# Nanobody variants against a bacterial cold-shock protein

The target is a bacterial cold-shock protein: MSQGTVKWFNPAKGYGFITPDEGGTDVFVHFSALDASLTRNGERNLAEGQRVEFQIISGQKGPQAEQVQLV

The starting binder is a nanobody, with each chain numbered sequentially: EVQLVESGGGLVQPGRSLTLSCAASGFTIKDYFLGWYRQAPGKQRELVAAIYDGFLYPADSVKGRFTISRDNAKNSIYLQMNSLRPEDTALYYCAAMEPSEEGRDYWGQGTQVTVSS

Folding the sequences together gives this model.
Amino acid sequence: MSQGTVKWFNPAKGYGFITPDEGGTDVFVHFSALDASLTRNGERNLAEGQRVEFQIISGQKGPQAEQVQLV
Amino acid sequence: EVQLVESGGGLVQPGRSLTLSCAASGFTIKDYFLGWYRQAPGKQRELVAAIYDGFLYPADSVKGRFTISRDNAKNSIYLQMNSLRPEDTALYYCAAMEPSEEGRDYWGQGTQVTVSS
Repeated sequence: MSQGTVKWFNPAKGYGFITPDEGGTDVFVHFSALDASLTRNGERNLAEGQRVEFQIISGQKGPQAEQVQLV
Repeated sequence: EVQLVESGGGLVQPGRSLTLSCAASGFTIKDYFLGWYRQAPGKQRELVAAIYDGFLYPADSVKGRFTISRDNAKNSIYLQMNSLRPEDTALYYCAAMEPSEEGRDYWGQGTQVTVSS
């Protein structure tokens, strides 16, 4: 599991990016990767500055987050 | 000159299928976050399904029923809608988004899907 800080997340679009603690490329995160505990008003969501842990998977355009949950 | 044009909407009975199409012009869809969104009367627009970087992102409410796909050669995006329900009634929009904080978003005008007996 990796840790990082939410850089931005747009709930209307359904995605955002996480800045990983180890540095490197920001990690793409889609709302479907969020743990159910991140549900707010019936929607899974993130906010800028939230501390999260996640698994990284490699996409062709860069790293993506899976199994995202609060630290 | 950038356009997204949806088609394939209509009136269907519950349990039936529809395929929505979205033709893009003025840009190449290959590197975009591509999505179908819908808006029912009196409700906020919501994501239905998306595709980015070879991964599919269906919304929970349509998982197993709707499938997004793309054809890069035709510069087009599709939504296969199976097992339609009355609650799927909405104006369906195709969107292409640059996946950055200040990236451009392109939206179609929408195609109406009505599921009714």

All structures and binding effects here are predicted by computation rather than measured.

## 1. F33Y

Problem: Phe33, in the binder's CDR1 loop, rests against target Tyr15, Phe28 and His30. How is the F33Y variant predicted to bind compared with its parent, the starting design?

Solution: It is predicted to bind more tightly. Tyr33 keeps those contacts and adds hydrogen bonds to target His30 and the Lys13 backbone. The hydroxyl probably anchors a ring that already fits. This design becomes the parent, the best so far and the basis for further substitutions.

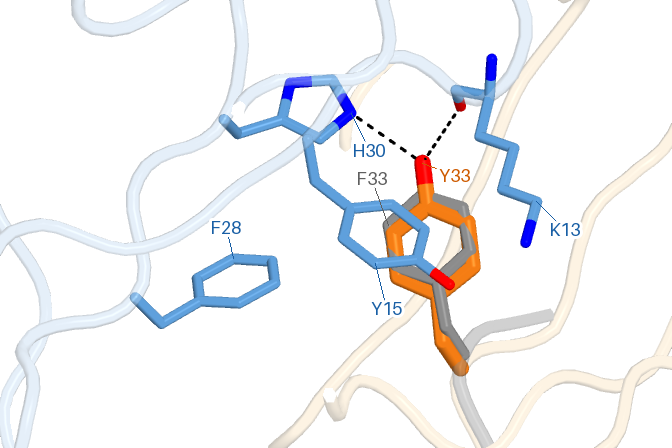
F33Y beside target Lys13, Tyr15, Phe28 and His30, with the old side chain gray, the new one orange and target residues blue. Only one of the repeated predictions is pictured each time, with dashes for its possible hydrogen bonds; the text goes by what most predictions agree on, which may be fewer bonds.

## 2. P99V and S100E

Problem: In the binder's CDR3, Pro99 meets target Tyr15, Phe17 and Phe28, while Ser100 grazes Trp8 and Phe17. How do P99V and S100E affect the predicted thermodynamic favorability of binding?

Solution: Predicted favorability goes up, and both substitutions are kept. Val99 meets the same rings, and Glu100 only brushes target Trp8. Binder Glu98 gains a backbone hydrogen bond to target Tyr15, while binder Tyr37 loses its hold on target Lys13. Valine may let the loop settle better on the aromatic patch, but neither substitution is tested alone.

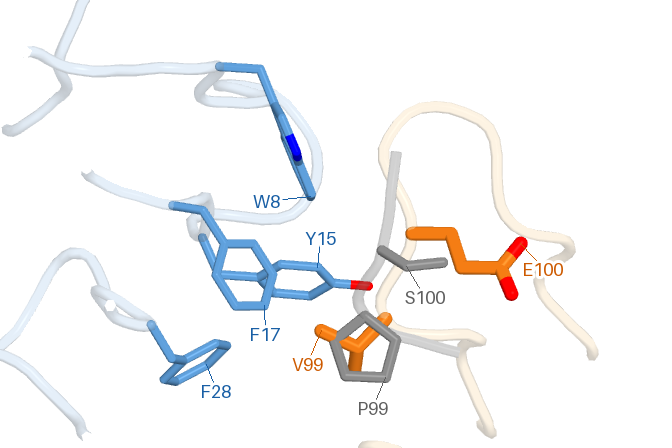
P99V and S100E with target Trp8, Tyr15, Phe17 and Phe28.

## 3. M97I

Problem: Met97 in CDR3 lies against target Lys13 and Tyr15. Does M97I sacrifice predicted binding strength?

Solution: Yes, predicted strength falls sharply, so the parent stays. Ile97 touches the same residues, and binder Phe55 loses contact with target Ser58, which hardly explains so large a drop. Branching next to the backbone may fit poorly here.

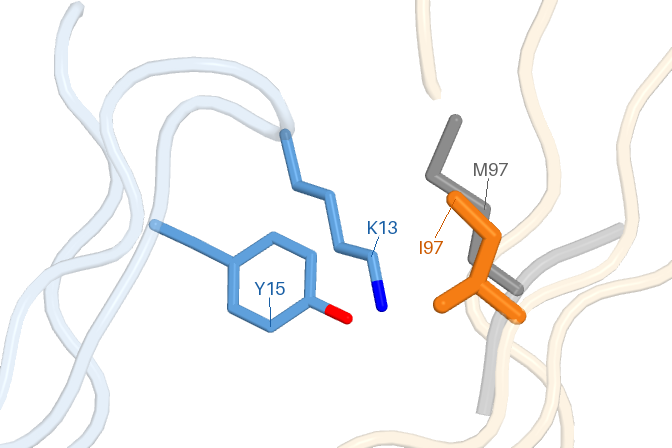
M97I with target Lys13 and Tyr15.

## 4. M97D and E100D

Problem: In CDR3, Met97 contacts target Lys13 and Tyr15, and Glu100 skims Trp8. Describe the predicted binding of the M97D, E100D variant relative to the parent.

Solution: It is predicted to bind more weakly and is set aside. Asp97 forms a salt bridge with target Lys13 and a hydrogen bond to Tyr15, but binder Glu98 loses its backbone bond to that tyrosine. Stripping water from a carboxylate may cost more than the new bonds repay, though E100D could also contribute.

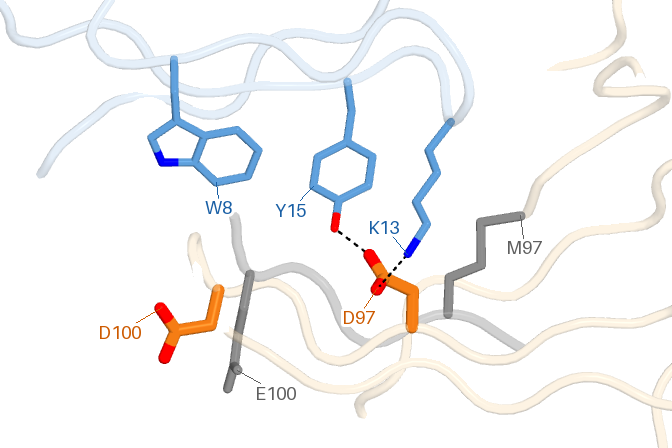
M97D and E100D with target Trp8, Lys13 and Tyr15.

## 5. G54T

Problem: Gly54 in CDR2 has no lasting contact with the target. What does G54T do to the computed favorability of binding?

Solution: Computed favorability rises, and G54T joins the parent. Thr54 reaches target Gln60, although binder Asp53 gives up a hydrogen bond to target Gln64. Threonine probably adds contact surface and may stiffen the loop.

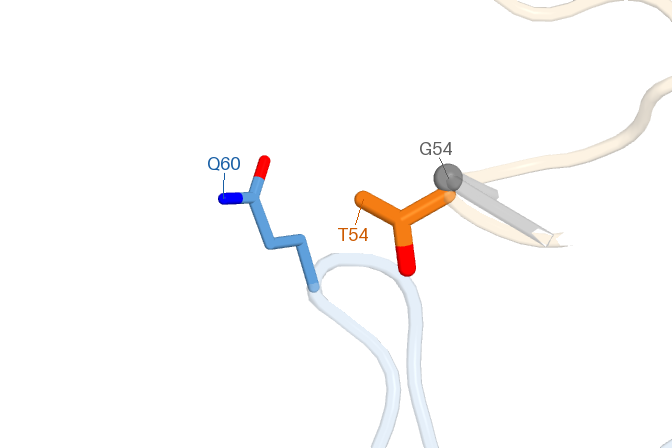
G54T with target Gln60.

## 6. Y33F and M97D

Problem: Binder Tyr33 touches target Tyr15 and Phe28 and hydrogen-bonds to His30, while binder Met97 touches target Lys13 and Tyr15. Do Y33F and M97D sacrifice predicted strength?

Solution: Yes, predicted strength is lost, and neither is kept. Phe33 retains the ring contacts without the hydrogen bond. Asp97 touches only target Lys13, which loses its salt bridge to binder Asp105. Both substitutions plausibly contribute.

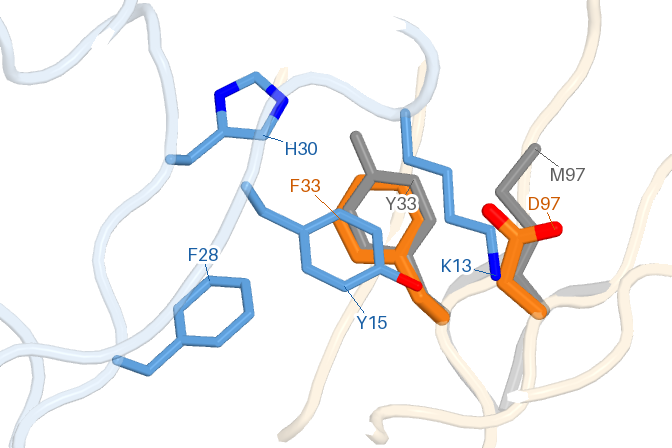
Y33F and M97D with target Lys13, Tyr15, Phe28 and His30.

## 7. Y33R

Problem: The ring of binder Tyr33 sits among target Tyr15, Phe28 and His30. How is the Y33R variant expected to bind compared with the parent?

Solution: It is expected to bind far more weakly, so tyrosine stays. Arg33 hydrogen-bonds to target His30 and the Lys13 backbone and still touches Tyr15, but no longer packs against Phe28 or His30. Hydrogen bonds apparently cannot compensate for placing a charge in this aromatic cluster.

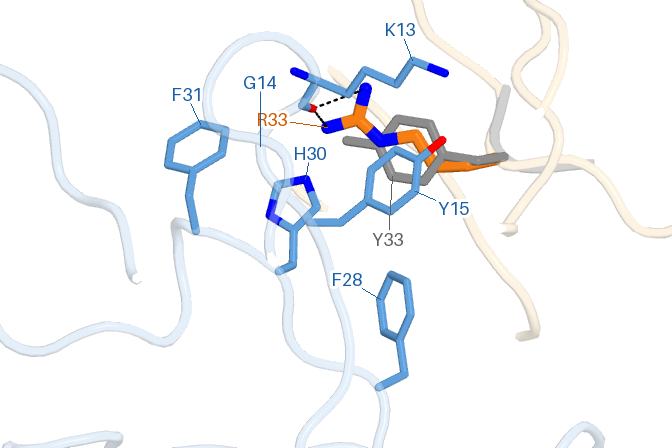
Y33R with target Lys13, Gly14, Tyr15, Phe28, His30 and Phe31.

## 8. V99Y

Problem: Val99 in CDR3 nestles against Phe17 and Phe28 on the target's strands. How does V99Y affect the predicted favorability of binding?

Solution: Predicted favorability drops steeply, and valine is retained. Tyr99 keeps target Phe17 and gains a hydrogen bond to Lys61, but leaves Phe28. The ring is probably too large for the space that valine or proline occupies.

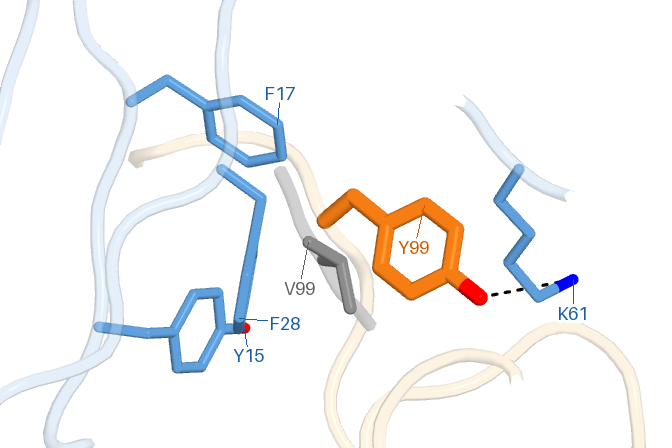
V99Y with target Tyr15, Phe17, Phe28 and Lys61.

## 9. Y52R and Y57G

Problem: In CDR2, Tyr52 contacts target Phe28 and Lys61, while Tyr57 leans on target His30 and hydrogen-bonds to Gln64. Do Y52R and Y57G sacrifice modelled strength?

Solution: Yes, a great deal of modelled strength is lost, and the parent stands. Arg52 keeps the same neighbors but brings positive charge near target Lys61. Gly57 offers only a backbone hydrogen bond to target Ser32, and binder Asp31 loses its salt bridge to Lys61. Repulsion and lost ring packing may both matter.

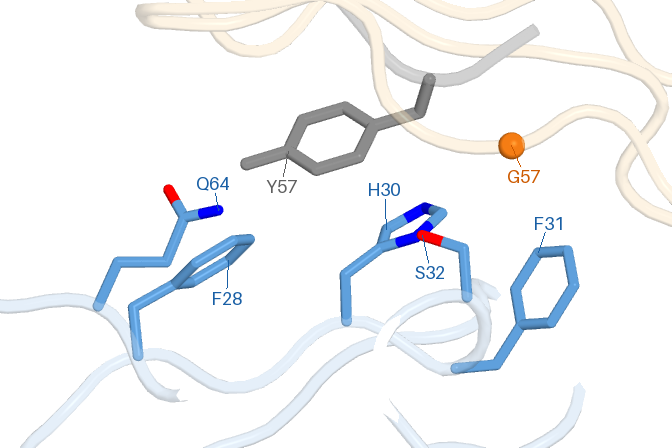
Y57G with target Phe28, His30, Phe31, Ser32 and Gln64.

## 10. Y57F and M97D

Problem: Binder Tyr57 engages target His30 and Gln64, and binder Met97 lies along target Lys13 and Tyr15. Describe the predicted binding of the Y57F, M97D variant relative to the parent.

Solution: Predicted binding is weaker, and the pair is dropped. Phe57 touches target Phe28, His30 and Gln64 but lacks the hydrogen bond. Asp97 misses target Tyr15, and binder Asp105 loses its salt bridge to target Lys13. M97D is a likely cause, since designs 4 and 6 share it, but it never appears alone.

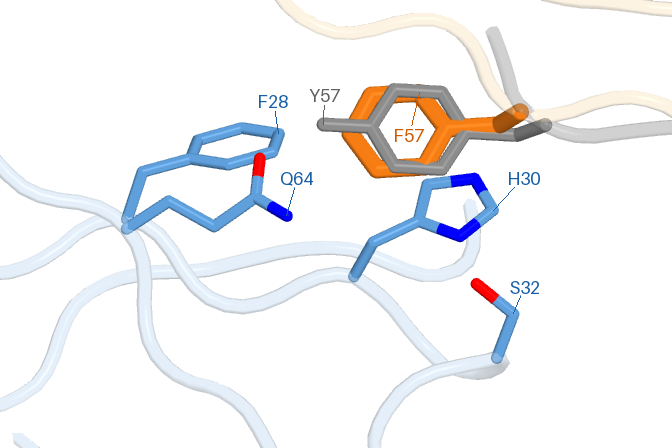
Y57F with target Phe28, His30, Ser32 and Gln64.

## 11. Y52I

Problem: Tyr52 in CDR2 spans target Phe28 and Lys61. How does Y52I change the computed favorability of binding?

Solution: Computed favorability goes down greatly, so Tyr52 remains. Ile52 reaches only Phe28, and binder Asp53 and Thr54 lose contact with target Gly59 and Gln60, respectively. The broad ring probably helps seat CDR2 against this target loop.

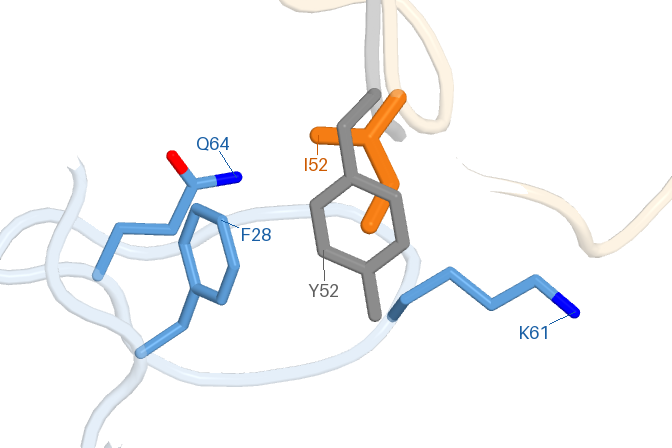
Y52I with target Phe28, Lys61 and Gln64.

## 12. D53W and E100K

Problem: Asp53 in CDR2 fits against target Gly59, Gln60 and Lys61, hydrogen-bonding to the Gln60 and Lys61 backbone. Glu100 in CDR3 grazes target Trp8. Do D53W and E100K sacrifice predicted strength?

Solution: Yes, predicted strength declines, and the parent is unchanged. Trp53 touches only Lys61, without the backbone bonds, and binder Asp31 loses its salt bridge to that lysine. Lys100 still just grazes Trp8. The lost contacts suggest D53W as the cause, though the charge reversal may share responsibility.

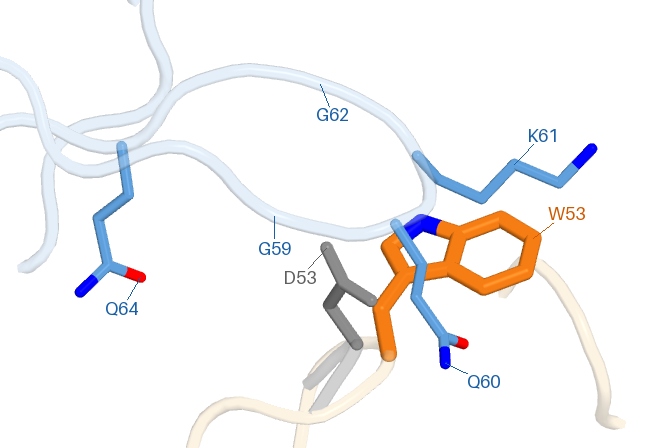
D53W with target Gly59, Gln60, Lys61, Gly62 and Gln64.

## 13. Y33F and E102D

Problem: Binder Tyr33 contacts target Tyr15 and Phe28 and hydrogen-bonds to His30, whereas Glu102 in CDR3 has no stable target partner. How is the Y33F, E102D variant predicted to bind compared with the parent?

Solution: It is predicted to bind less tightly and is not kept. Phe33 preserves the packing but loses the hydrogen bond, and Asp102 remains unengaged. The missing hydroxyl is the likely cause, in agreement with design 1.

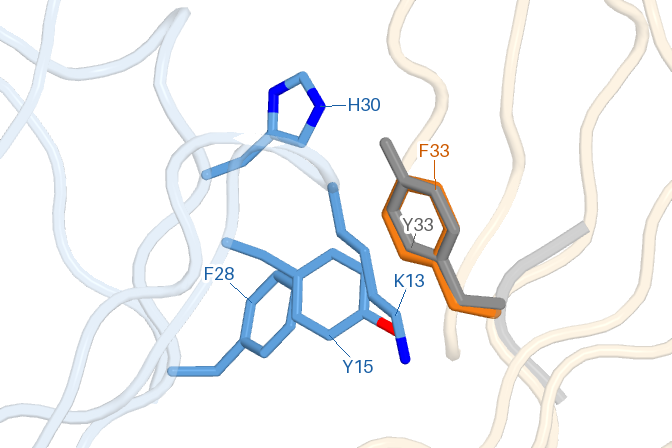
Y33F with target Lys13, Tyr15, Phe28 and His30.

## 14. Y33Q

Problem: Binder Tyr33 offers its ring to target Tyr15, Phe28 and His30, and its hydroxyl to His30. How does Y33Q affect the expected favorability of binding?

Solution: Expected favorability falls sharply, and the parent stays. Gln33 touches only Tyr15. Like arginine, glutamine is flexible and polar, and it seems a poor match for these aromatic neighbors.

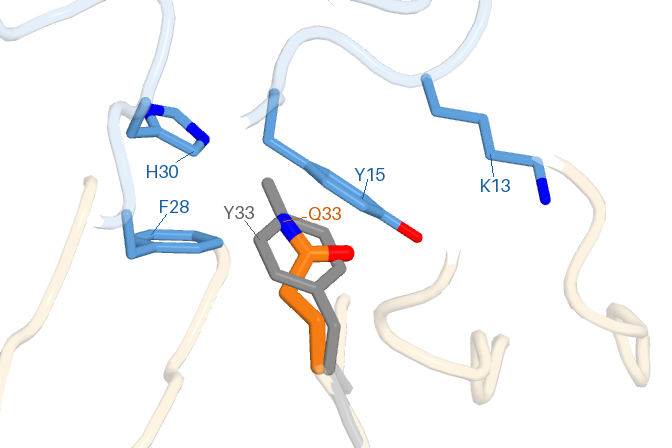
Y33Q with target Lys13, Tyr15, Phe28 and His30.

## 15. K30D and P58Y

Problem: Lys30 in CDR1 brushes target Lys61, and Pro58 in CDR2 makes no persistent target contact. Do K30D and P58Y sacrifice predicted strength?

Solution: No, predicted strength improves, and both enter the parent. Neither new residue gains a contact, but CDR2 changes partners. Binder Thr54 trades target Gln60 for a hydrogen bond to Gln64, and binder Phe55 moves from target Ile57 to Phe28 and His30. Removing proline may permit this shift, and Asp30 may ease repulsion from Lys61, but their effects cannot be separated.

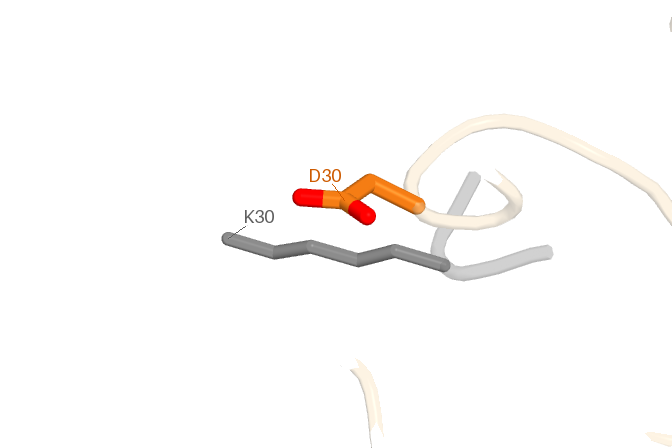
K30D, with no target residue near enough to be drawn.

## 16. D53Y and E101Y

Problem: Binder Asp53 grips the target loop from Gly59 to Lys61. Glu101 in CDR3 rests on target Trp8, near the similarly charged Glu48. Describe the predicted binding of the D53Y, E101Y variant relative to the parent.

Solution: It is predicted to bind much more weakly and is discarded. Tyr101 keeps Trp8 without the charge conflict. Tyr53 touches target Gln60 and Lys61 but makes no bonds to their backbone, and binder Asp31 loses its salt bridge. As in design 12, a bulky residue 53 probably disrupts this site, although it is not tested alone.

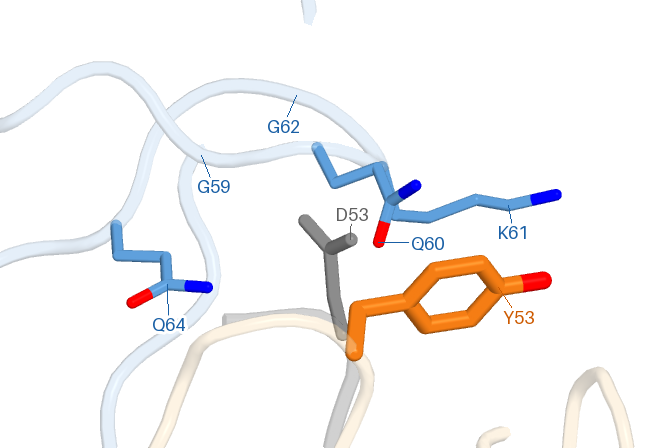
D53Y with target Gly59, Gln60, Lys61, Gly62 and Gln64.

## 17. Y57K

Problem: Tyr57 in CDR2 now covers target His30 and the helical Phe31 and Ser32. What does Y57K do to the modelled favorability of binding?

Solution: Modelled favorability drops steeply, so Tyr57 is retained. Lys57 keeps His30 and Ser32, but both it and binder framework residue Leu47 lose target Phe31. A narrow, charged chain probably cannot cover this surface as a ring does.

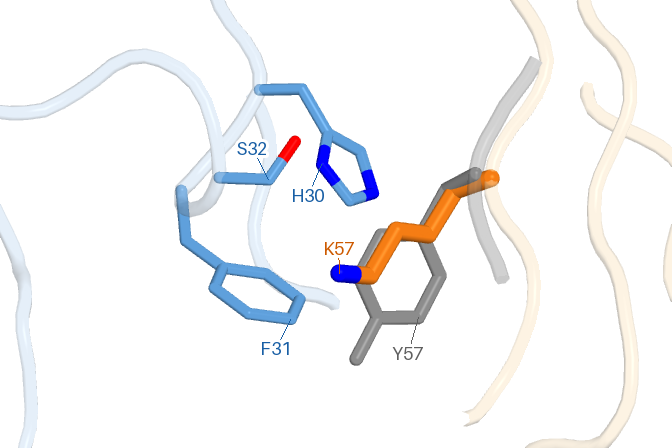
Y57K with target His30, Phe31 and Ser32.

## 18. M97L

Problem: Binder Met97 sits against target Lys13 and Tyr15. Does M97L sacrifice predicted strength?

Solution: No, predicted strength is roughly preserved, and the parent keeps methionine. Leu97 contacts the same residues. Leucine branches farther from the backbone than isoleucine, which suggests that shape matters here as well as hydrophobicity.

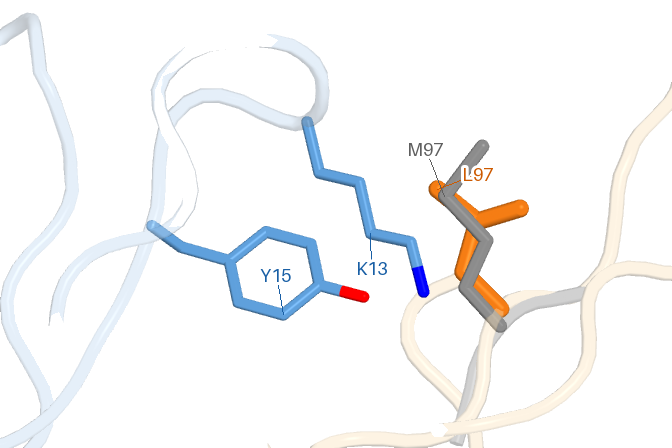
M97L with target Lys13 and Tyr15.

## 19. Y33V

Problem: Binder Tyr33 bridges target Tyr15, Phe28 and His30. How is the Y33V variant expected to bind compared with the parent?

Solution: It is expected to bind more weakly and is not kept. Val33 reaches only target Tyr15, which binder Val99 no longer touches. The penalty is milder than with arginine or glutamine, perhaps because valine buries no polar group.

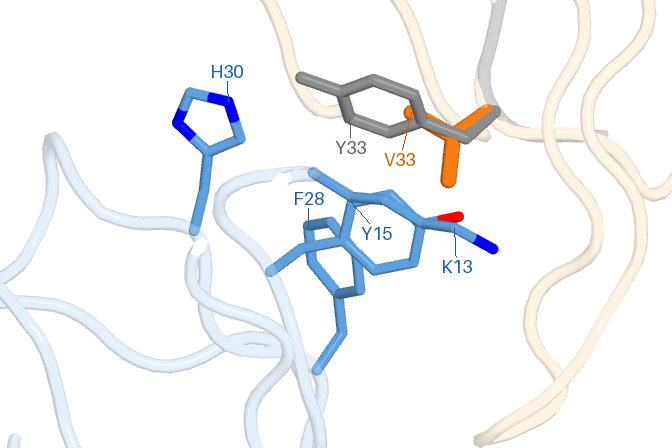
Y33V with target Lys13, Tyr15, Phe28 and His30.

## What this target wants from a binder

Design 15 is the best overall and is predicted to bind far more tightly than the start, with a confidently modelled interface. It carries K30D, F33Y, G54T, P58Y, P99V and S100E.

Its sequence is: EVQLVESGGGLVQPGRSLTLSCAASGFTIDDYYLGWYRQAPGKQRELVAAIYDTFLYYADSVKGRFTISRDNAKNSIYLQMNSLRPEDTALYYCAAMEVEEEGRDYWGQGTQVTVSS

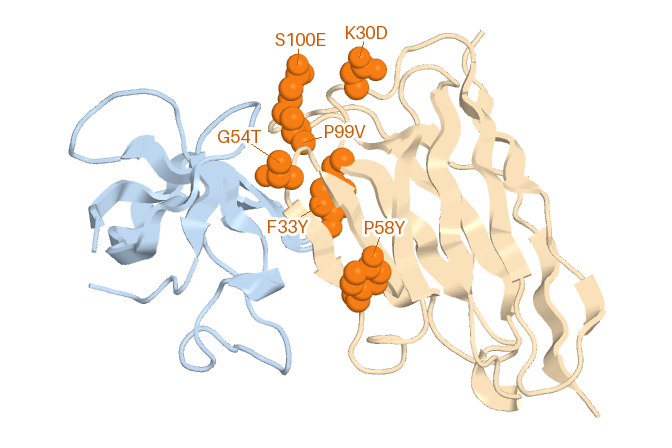
The final complex, with the target pale blue, the binder pale orange and side chains that differ from the start as orange spheres.

The predictions favor covering the target's aromatic face (Tyr15, Phe17, Phe28, His30 and Phe31) with well-fitted rings and nonpolar side chains. On the binder, that means tyrosine at 33 for both packing and hydrogen bonding, tyrosines at 52 and 57, methionine or leucine at 97, and a compact residue such as valine at 99.

Around that core, they favor polar contacts with the target's loops. Binder Asp53 bonds to the backbone of target Gln60 and Lys61, with threonine preferred to glycine at binder position 54. Binder Asp31 and Asp105 pair with target Lys61 and Lys13, respectively.

The predictions disfavor flexible polar or charged replacements at binder positions 33 and 57, isoleucine at 52 or 97, and a large ring at 99. Bulky aromatics at 53 and aspartate at 97 also look unfavorable, though only paired substitutions test them. A new hydrogen bond appears to help most when the existing packing survives.